# Recognition of TusB by a helical minibinder

A tyrosine on a helix of the target was the landmark of this site, with acidic side chains on one flank and a nonpolar patch of proline, phenylalanine and valine on the other. The target was the sulfurtransferase complex subunit TusB from Oceanospirillales, and its partner was a 75-residue minibinder.

Target sequence: MLHIINKSLTSSDALKRCLALTQPGAALLLIEDAVYNCIPNSPGYELLLQHSEAVSLYALTEDLEARGLERLVADPFQRVDYPGFVTLTEQHSKSLSWG

Starting binder sequence: SAEEEFKALANRIKIGIEAIKNREADAPEVYASVKRAFKDFLIEFANSVSKKHLRKLKNLFTKFAKAYKKFEAQQ

Predicted structure:
Amino acid sequence: MLHIINKSLTSSDALKRCLALTQPGAALLLIEDAVYNCIPNSPGYELLLQHSEAVSLYALTEDLEARGLERLVADPFQRVDYPGFVTLTEQHSKSLSWG
Amino acid sequence: SAEEEFKALANRIKIGIEAIKNREADAPEVYASVKRAFKDFLIEFANSVSKKHLRKLKNLFTKFAKAYKKFEAQQ
């Protein structure tokens, strides 16, 4: 399952709703304002770390660059470009969007 | 339909590649616009198109990004 999240934890409960339904082996892709959750000391970062052994965590490179965050993204988040986004959709038979 | 949206996006990427290769003055805006269209497509339709179509879009966008990188290097 690929989960696509476009809101920060401070602006929406989308991330919490997504994590409540997430199963081991899922991938979470953060896009748009949700990429702020990849940054150390953000509330979303701590929450996502608690799930990092069960799920793969990704952030869209373009949205990081648009916000000046590309050098601030910490492990365990992996960066993906648009071809990488396509690869994630191919690797997972279903995607859900959370906003 | 997802099939119609796939065809529209694939064509838009192909047109964008040509605009960049021809060094049209609006190439940066074309590139940004196509990237937004691709993101929106993946969010809404990735579950509704075949893996073959997704691979085709991936290959087209890779070609598009390479064309834009060459354009930037010449500016």
């Amino acid at each position: 399952m690929l989960h696509i999240i476009n809101k920060s934890l401070t602006s929406s409960d989308a991330l919490k709703r997504c994590l409540a339904l997430t199963q081991p082996g899922a991938a979470l892709l953060l896009i748009e304002d949700a990429v702020y959750n990849c940054i150390p000391n953000s509330p979303g970062y701590e929450l996502l770390l608690q799930h990092s052994e069960a799920v793969s965590l990704y952030a869209l490179t373009e949205d990081l660059e648009a916000r000046g965050l590309e050098r601030l993204v910490a492990d365990p988040f992996q960066r993906v470009d648009y071809p990488g986004f396509v690869t994630l959709t191919e690797q997972h038979s279903k995607s859900l969007s959370w906003g | 339909s997802a099939e119609e949206e796939f065809k529209a996006l694939a064509n838009r990427i192909k047109i964008g590649i040509e605009a960049i290769k021809n060094r049209e003055a609006d190439a940066p805006e074309v590139y940004a616009s196509v990237k937004r269209a691709f993101k929106d497509f993946l969010i809404e339709f990735a579950n509704s198109v075949s893996k073959k179509h997704l691979r085709k879009l991936k290959n087209l966008f890779t070609k598009f990004a390479k064309a834009y990188k060459k354009f930037e290097a010449q500016q």

Every structure and binding effect described here was predicted by computation rather than measured.

In the starting model, the binder's second helix set Lys35 and Lys39 against the target's acidic residues, and Phe38 and Leu42 against Tyr82, Phe85 and Val86. The loop that followed reached target Ser95, and the third helix lay along the target from Tyr82 to Glu90. All mutations were in the binder. Each mutant was built on and compared with the reference, meaning the best design up to that point.

## The second helix and its neighbor

The p.Glu29Asp mutant was predicted to associate with the target about as readily as the reference. Position 29, in the second helix, made no lasting contact with either acidic side chain, so shortening it probably changed little at the interface. The starting design remained the reference.

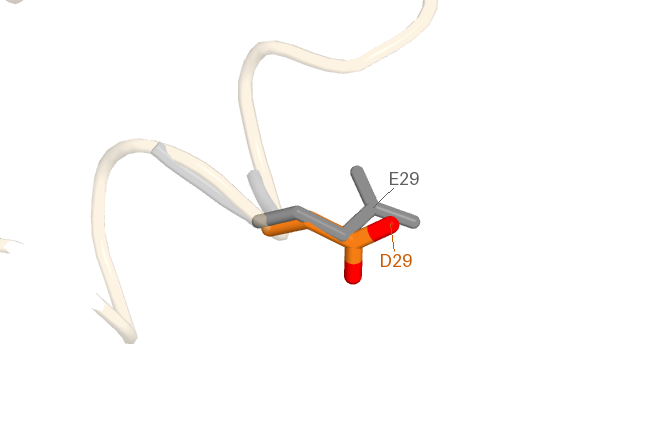
The p.Glu29Asp site, with the old side chain in gray and the new in orange; target residues, blue in the close-ups, were too distant to draw here. These views use one predicted model apiece and draw its polar contacts as dashes; only those that persist from model to model count as bonds in the text.

The computed affinity conferred by p.Glu29Lys/p.Lys58Arg roughly equaled that of the reference. Position 29 still had no regular partner. In the third helix, Lys58 had rested on target Pro83 and Val86 and hydrogen-bonded to Thr87. Arginine kept the packing and exchanged the hydrogen bond for a salt bridge to target Glu90, suggesting that one long, positively charged side chain could stand in for another. Neither mutation was kept.

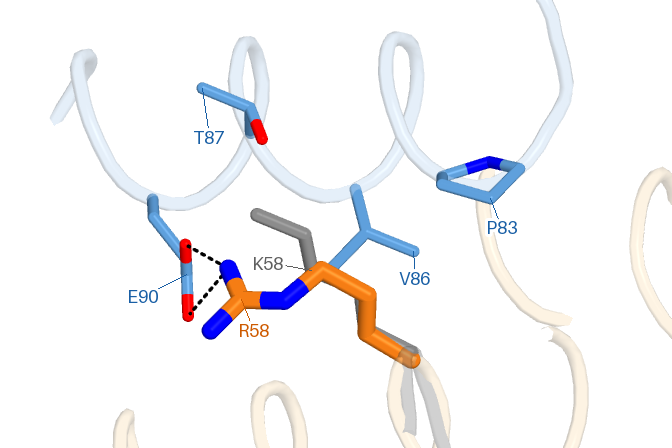
The p.Lys58Arg mutation with target Pro83, Val86, Thr87 and Glu90.

With p.Phe38Leu in place, predicted binding rose sharply. Leucine touched the same target residues as phenylalanine, Tyr82 and Val86, but its surroundings changed. Binder Leu42 gained packing against target Thr89, and binder Lys51 and Arg55 against Glu90, while in the binder's loop Ala46 and Asn47 lost packing on Thr89 and Ser95, respectively. The smaller side chain may have let both helices settle more favorably on the target. This mutant became the reference.

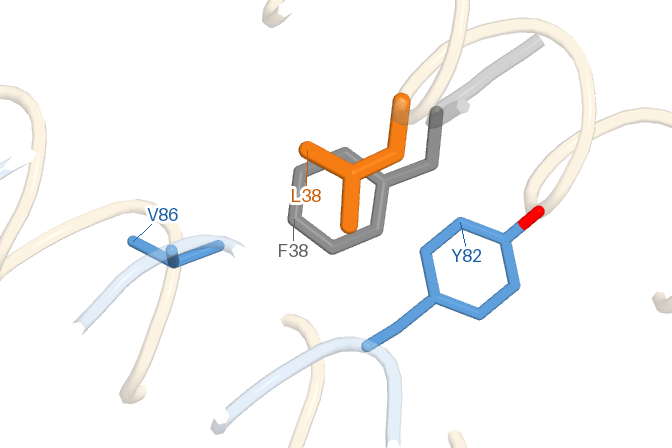
The p.Phe38Leu mutation with target Tyr82 and Val86.

## The third helix and the preceding loop

The p.Arg55Tyr/p.Phe61Trp mutant was predicted to associate far less readily than the reference. Arg55 had packed against target Glu90 and formed a salt bridge with it, whereas the uncharged tyrosine only grazed it. Tryptophan preserved the contacts of Phe61 with target Tyr82 and Pro83. Binder residues in and near the loop gained contacts, but Leu38 lost target Val86, Leu42 lost Thr89, and Lys39 lost its salt bridge to Glu32. Either the missing charge or the added bulk could have been responsible, and both mutations were discarded.

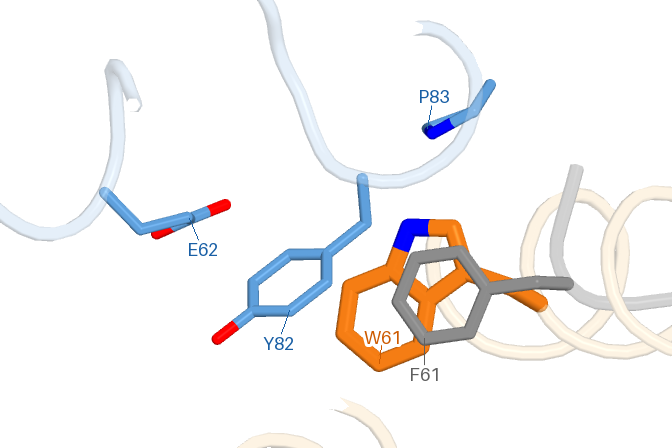
The p.Phe61Trp mutation with target Glu62, Tyr82 and Pro83.

The modelled affinity conferred by p.Lys58Ile trailed that of the reference by a wide margin. Isoleucine lay against target Val86 and Thr87, but it no longer reached Pro83, and its hydrocarbon side chain could not hydrogen-bond to Thr87. New packing between binder Asn47 and target Ser95 evidently did not compensate. Lysine seemed to suit this spot because it combined a long nonpolar stem with a charged tip, and it was retained.

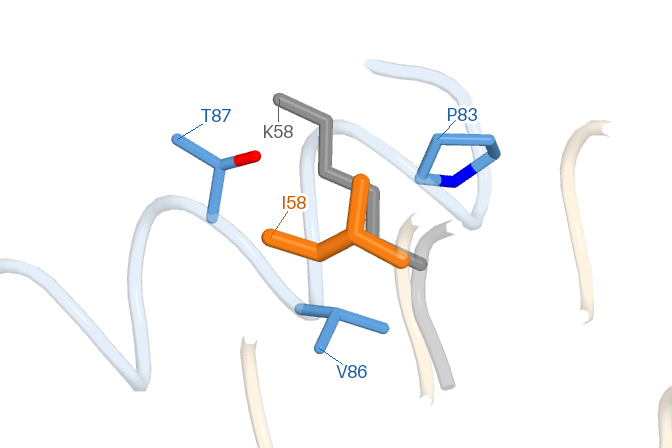
The p.Lys58Ile mutation with target Pro83, Val86 and Thr87.

With p.Ala46Gln in place, computed binding fell steeply. The loop alanine had only brushed target Thr89 and Ser95. Glutamine packed against Ser95 and hydrogen-bonded to it, while neighboring binder Asn47 lost its contact with target Lys94. These changes did not readily explain so large a loss, although the longer side chain may have crowded the loop. Alanine stayed.

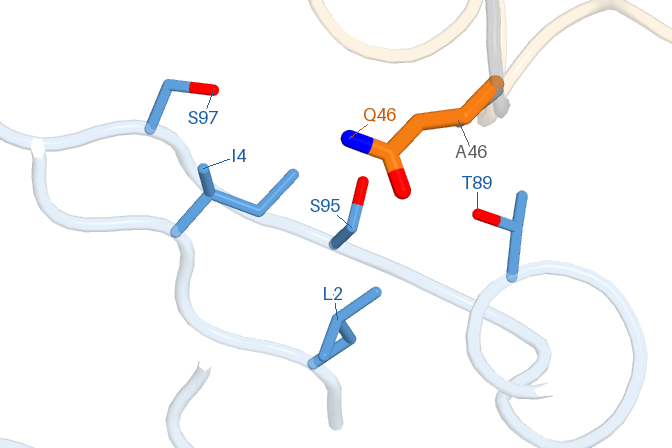
The p.Ala46Gln mutation with target Leu2, Ile4, Thr89, Ser95 and Ser97.

## Lysines along the interface

The p.Lys35Asp/p.Lys51Val mutant was expected to associate about as readily as the reference. Aspartate gave up the salt bridge from Lys35 to target Glu62 and sat near the like charge of Asp63, but it stayed against Tyr82 and formed a hydrogen bond with it. Valine scarcely reached target Glu90, where Lys51 had packed. Elsewhere, binder Lys39 traded its salt bridge with target Glu32 for packing, Ile43 and Ala46 gained contacts, and Leu38 and Leu42 lost some. Gains may have offset losses, and the reference stood.

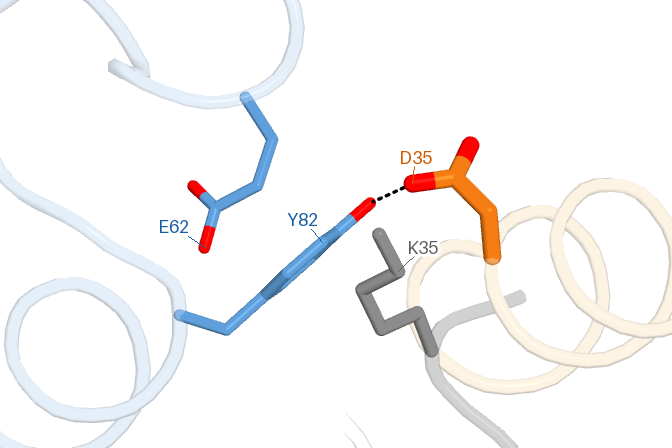
The p.Lys35Asp mutation with target Glu62 and Tyr82.

The predicted affinity conferred by p.Lys58Asp lagged far behind that of the reference. The mutant could not be placed reliably on the target, so its contacts were unknown. A short acidic side chain would plausibly forfeit lysine's reach across target Pro83 and Val86 and might be repelled by Glu90. The mutation was dropped.

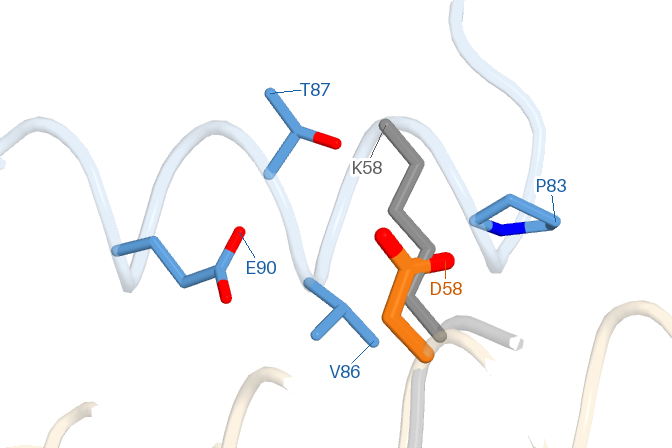
The p.Lys58Asp mutation with target Pro83, Val86, Thr87 and Glu90.

## Outlying positions and the Thr87 contact

With p.Lys14Glu/p.Phe64Leu in place, predicted binding rose. Neither position 14 in the first helix nor position 64 in the third engaged the target consistently, before or after. The only new contact was between binder Ile43 and target Ile31. An indirect effect through the binder's charge or internal packing was possible, but neither mutation could be credited alone. Both joined p.Phe38Leu in the new reference.

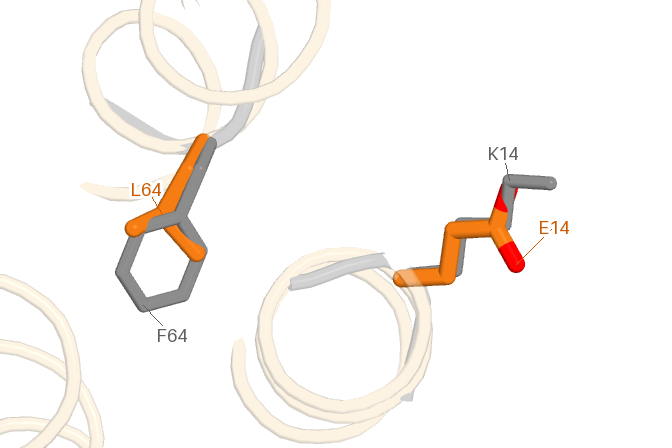
The p.Lys14Glu/p.Phe64Leu mutations, with no target residue near enough to draw.

On this background, the p.Lys58Ile mutant was predicted to associate much less readily than the reference. Of lysine's target partners, isoleucine held only Val86, losing Pro83 and the hydrogen bond to Thr87. Binder Asn47 again picked up packing on target Ser95, and again the mutation was rejected.

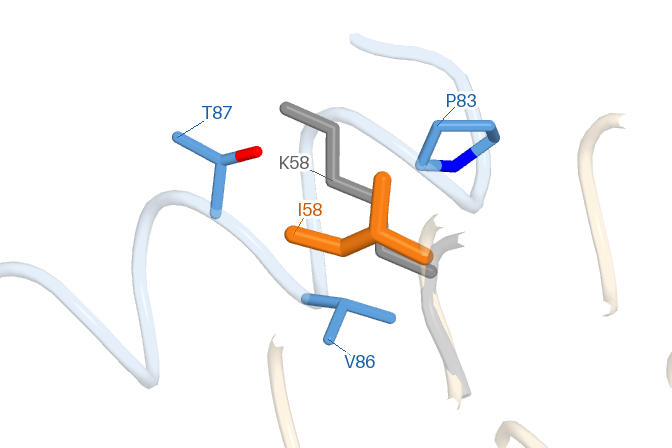
The p.Lys58Ile mutation beside target Pro83, Val86 and Thr87.

The computed affinity conferred by p.Phe45Asp was about that of the reference. Although it lay in the second helix close to interface residues, position 45 had no persistent target contact in either form, which may explain the tolerance of so drastic a change. It was not carried forward.

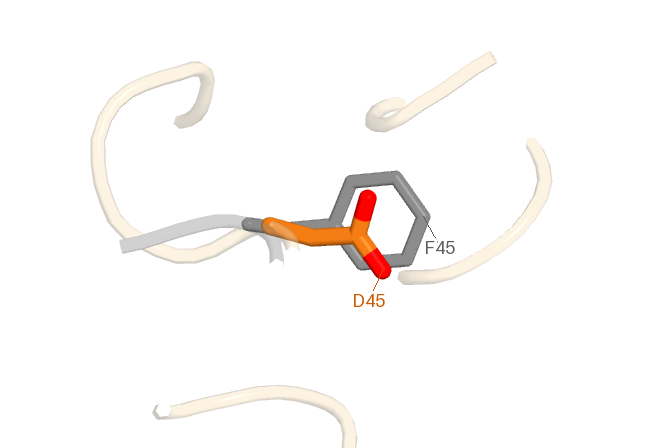
The p.Phe45Asp mutation, with no target residue close enough to show.

With p.Lys58Ile/p.Glu72Lys in place, modelled binding dropped heavily. Isoleucine again kept only target Val86. Binder Asn47 gained packing on target Ser95, while Leu42 lost Thr89. Position 72, near the end of the third helix, stayed clear of the interface with either charge. Since p.Lys58Ile alone had caused a large loss, it was the likely cause here, and the pair was set aside.

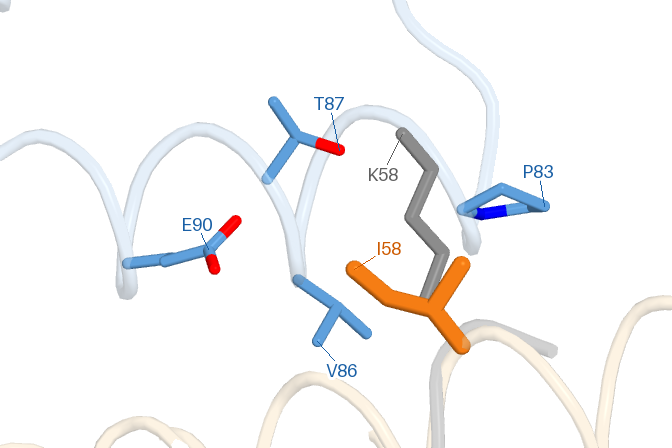
The p.Lys58Ile mutation with target Pro83, Val86, Thr87 and Glu90.

The p.Ala8Glu mutant was computed to associate roughly as readily as the reference, which stayed unchanged. Neither side chain at this first-helix position held a contact with the target. Binder Ile43 lost its packing on target Ile31 at no evident cost, a reason for caution in attributing the earlier gain to that contact.

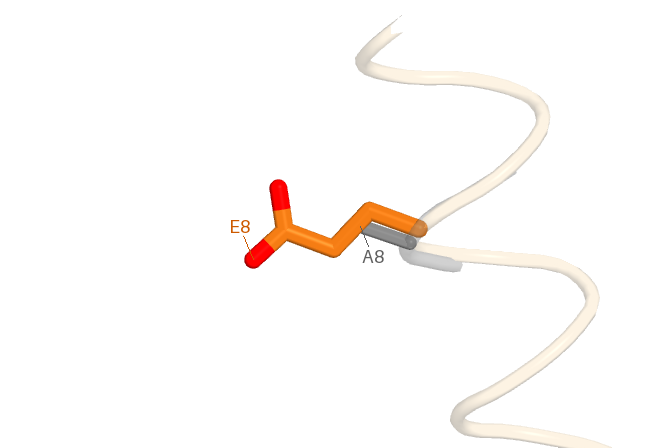
The p.Ala8Glu mutation, with no target residue within drawing distance.

## The surface around Val86

The predicted affinity conferred by p.Leu38Ile fell far short of the reference's. Isoleucine kept target Tyr82 but lost Val86. The packing that had arrived with leucine also vanished: binder Leu42 on target Thr89, and Lys51 and Arg55 on Glu90. Binder Lys35, Ala46 and Asn47 instead recovered contacts seen in the starting design. Because leucine and isoleucine are isomers, shape was the probable cause, with branching next to the backbone apparently seating the binder much as phenylalanine had. Leucine was retained.

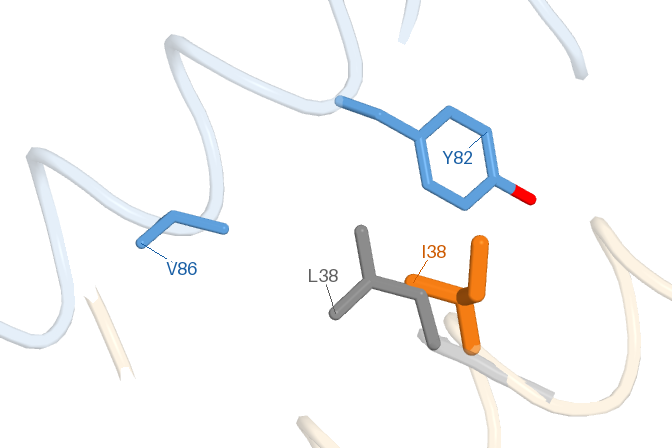
The p.Leu38Ile mutation with target Tyr82 and Val86.

With p.Lys58Asn in place, computed binding declined sharply. Asparagine still touched target Pro83 and Val86, and binder Asn47 gained packing on Ser95, but the hydrogen bond to Thr87 was gone. Packing and polarity thus appeared insufficient without the length or positive charge shared by lysine and arginine. The mutation was not adopted.

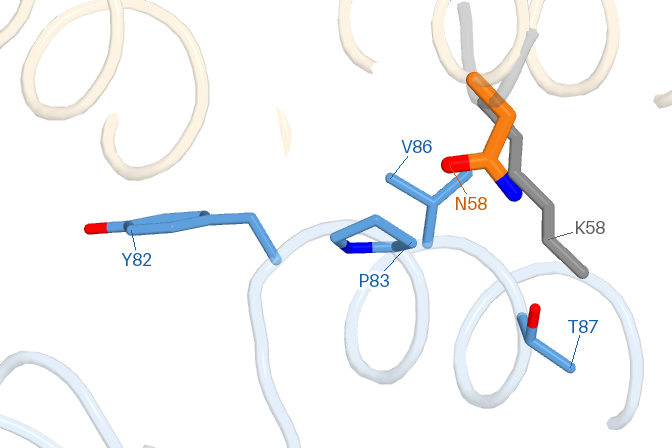
The p.Lys58Asn mutation with target Tyr82, Pro83, Val86 and Thr87.

The p.Lys58Ile/p.Ala65Val mutant was predicted to associate far less readily than the reference. Isoleucine met target Val86 and Thr87 without the hydrogen bond or the Pro83 contact. Position 65 in the third helix had no stable target partner as alanine or valine, and the larger residue offered no rescue. Neither mutation was kept.

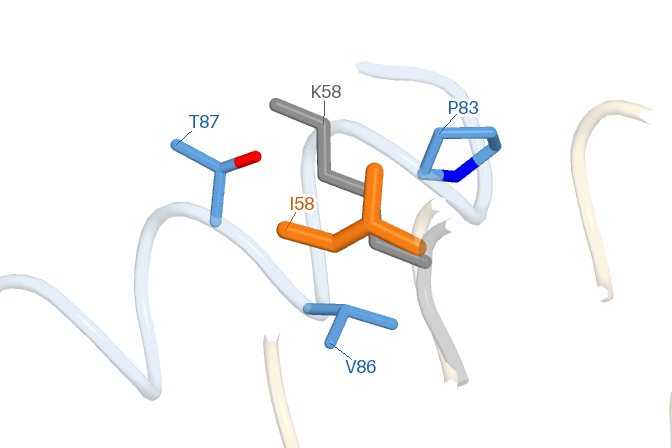
The p.Lys58Ile mutation near target Pro83, Val86 and Thr87.

The modelled affinity conferred by p.Gly16Ala/p.Lys58Ile was far below that of the reference. Alanine generally favors a helix more than glycine does, but position 16 in the first helix lay outside the interface. Any stabilization failed to make up for isoleucine, which again merely packed against target Val86 and Thr87. The reference was unchanged.

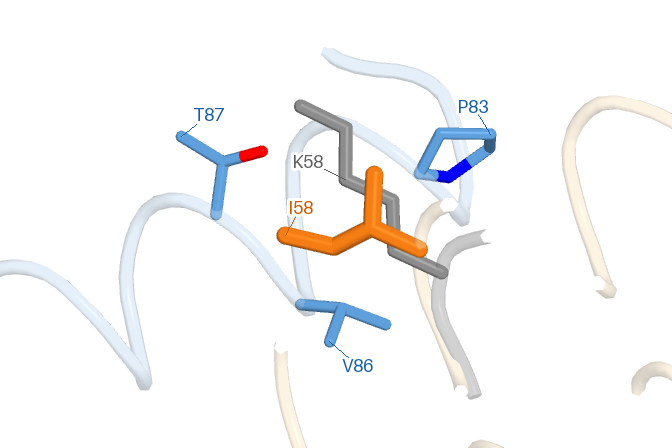
The p.Lys58Ile mutation alongside target Pro83, Val86 and Thr87.

With p.Leu54Tyr in place, predicted binding fell greatly. Tyrosine touched the same target residues as leucine, namely Val86, Thr89 and Glu90, but its neighbors in the third helix suffered. Arg55 lost both packing and its salt bridge with target Glu90, and Lys58 lost Pro83. The bulky ring may have wedged this helix away from the target, and leucine stayed.

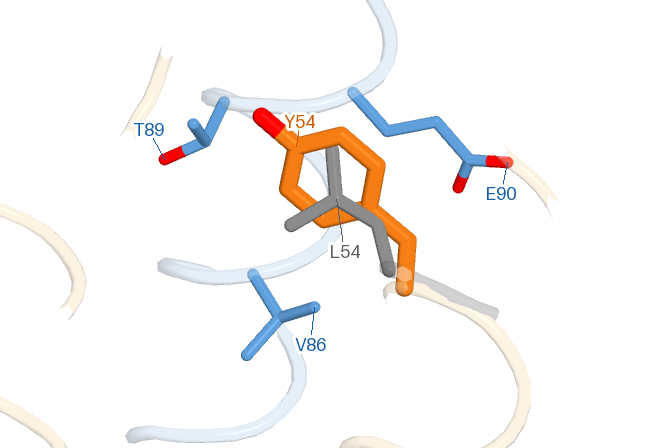
The p.Leu54Tyr mutation with target Val86, Thr89 and Glu90.

The p.Arg36Gln/p.Lys58Ile mutant was expected to associate much less readily than the reference. In the second helix, Arg36 had formed a salt bridge with target Glu32, which neutral glutamine hardly touched. Isoleucine once more lacked the Pro83 contact and the Thr87 hydrogen bond. That change alone could account for the result, so the value of the salt bridge remained unresolved. Both mutations were discarded.

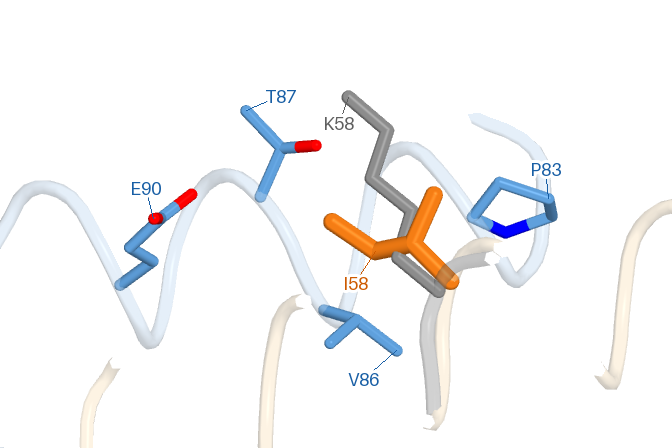
The p.Lys58Ile mutation amid target Pro83, Val86, Thr87 and Glu90.

## The interface as a whole

The best design overall carried p.Lys14Glu/p.Phe38Leu/p.Phe64Leu. It was predicted to bind far better than the starting design, and its interface was modelled with confidence.

Final binder sequence: SAEEEFKALANRIEIGIEAIKNREADAPEVYASVKRALKDFLIEFANSVSKKHLRKLKNLFTKLAKAYKKFEAQQ

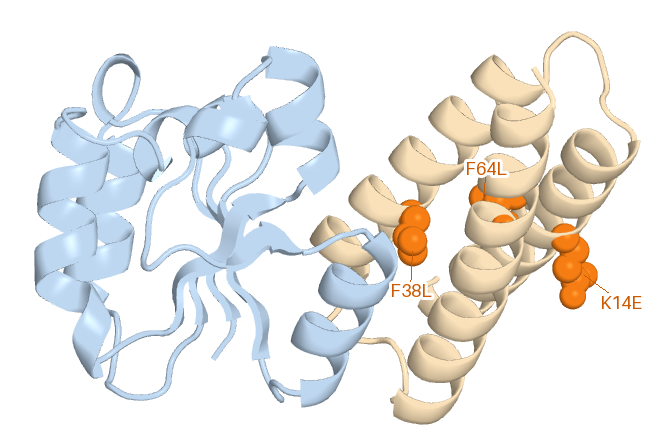
The final complex, with the target in pale blue, the binder in pale orange and the side chains changed by p.Lys14Glu/p.Phe38Leu/p.Phe64Leu as orange spheres.

The predictions favored a closely fitted nonpolar center over target Tyr82 and Val86. Leucine was preferred to phenylalanine or isoleucine at binder position 38, and to tyrosine at 54. Binder Leu42 and Phe61 completed this surface, although neither was varied alone. Position 58 favored a long, positively charged side chain that could cross target Pro83 and Val86 and still reach a polar partner. Lysine served, arginine appeared acceptable in a double mutant, and isoleucine, asparagine and aspartate were strongly disfavored.

Around the center, binder Lys35, Arg36, Lys39 and Arg55 paired with the target's Glu32, Glu62, Asp63 and Glu90. Their separate contributions were not established, and Lys35 could be replaced together with Lys51 at little predicted cost. Positions away from the target appeared more permissive. The models argued for keeping loop position 46 small and against adding aromatic bulk to the contact face of the third helix, since a side chain could keep or gain contacts of its own while its neighbors lost theirs.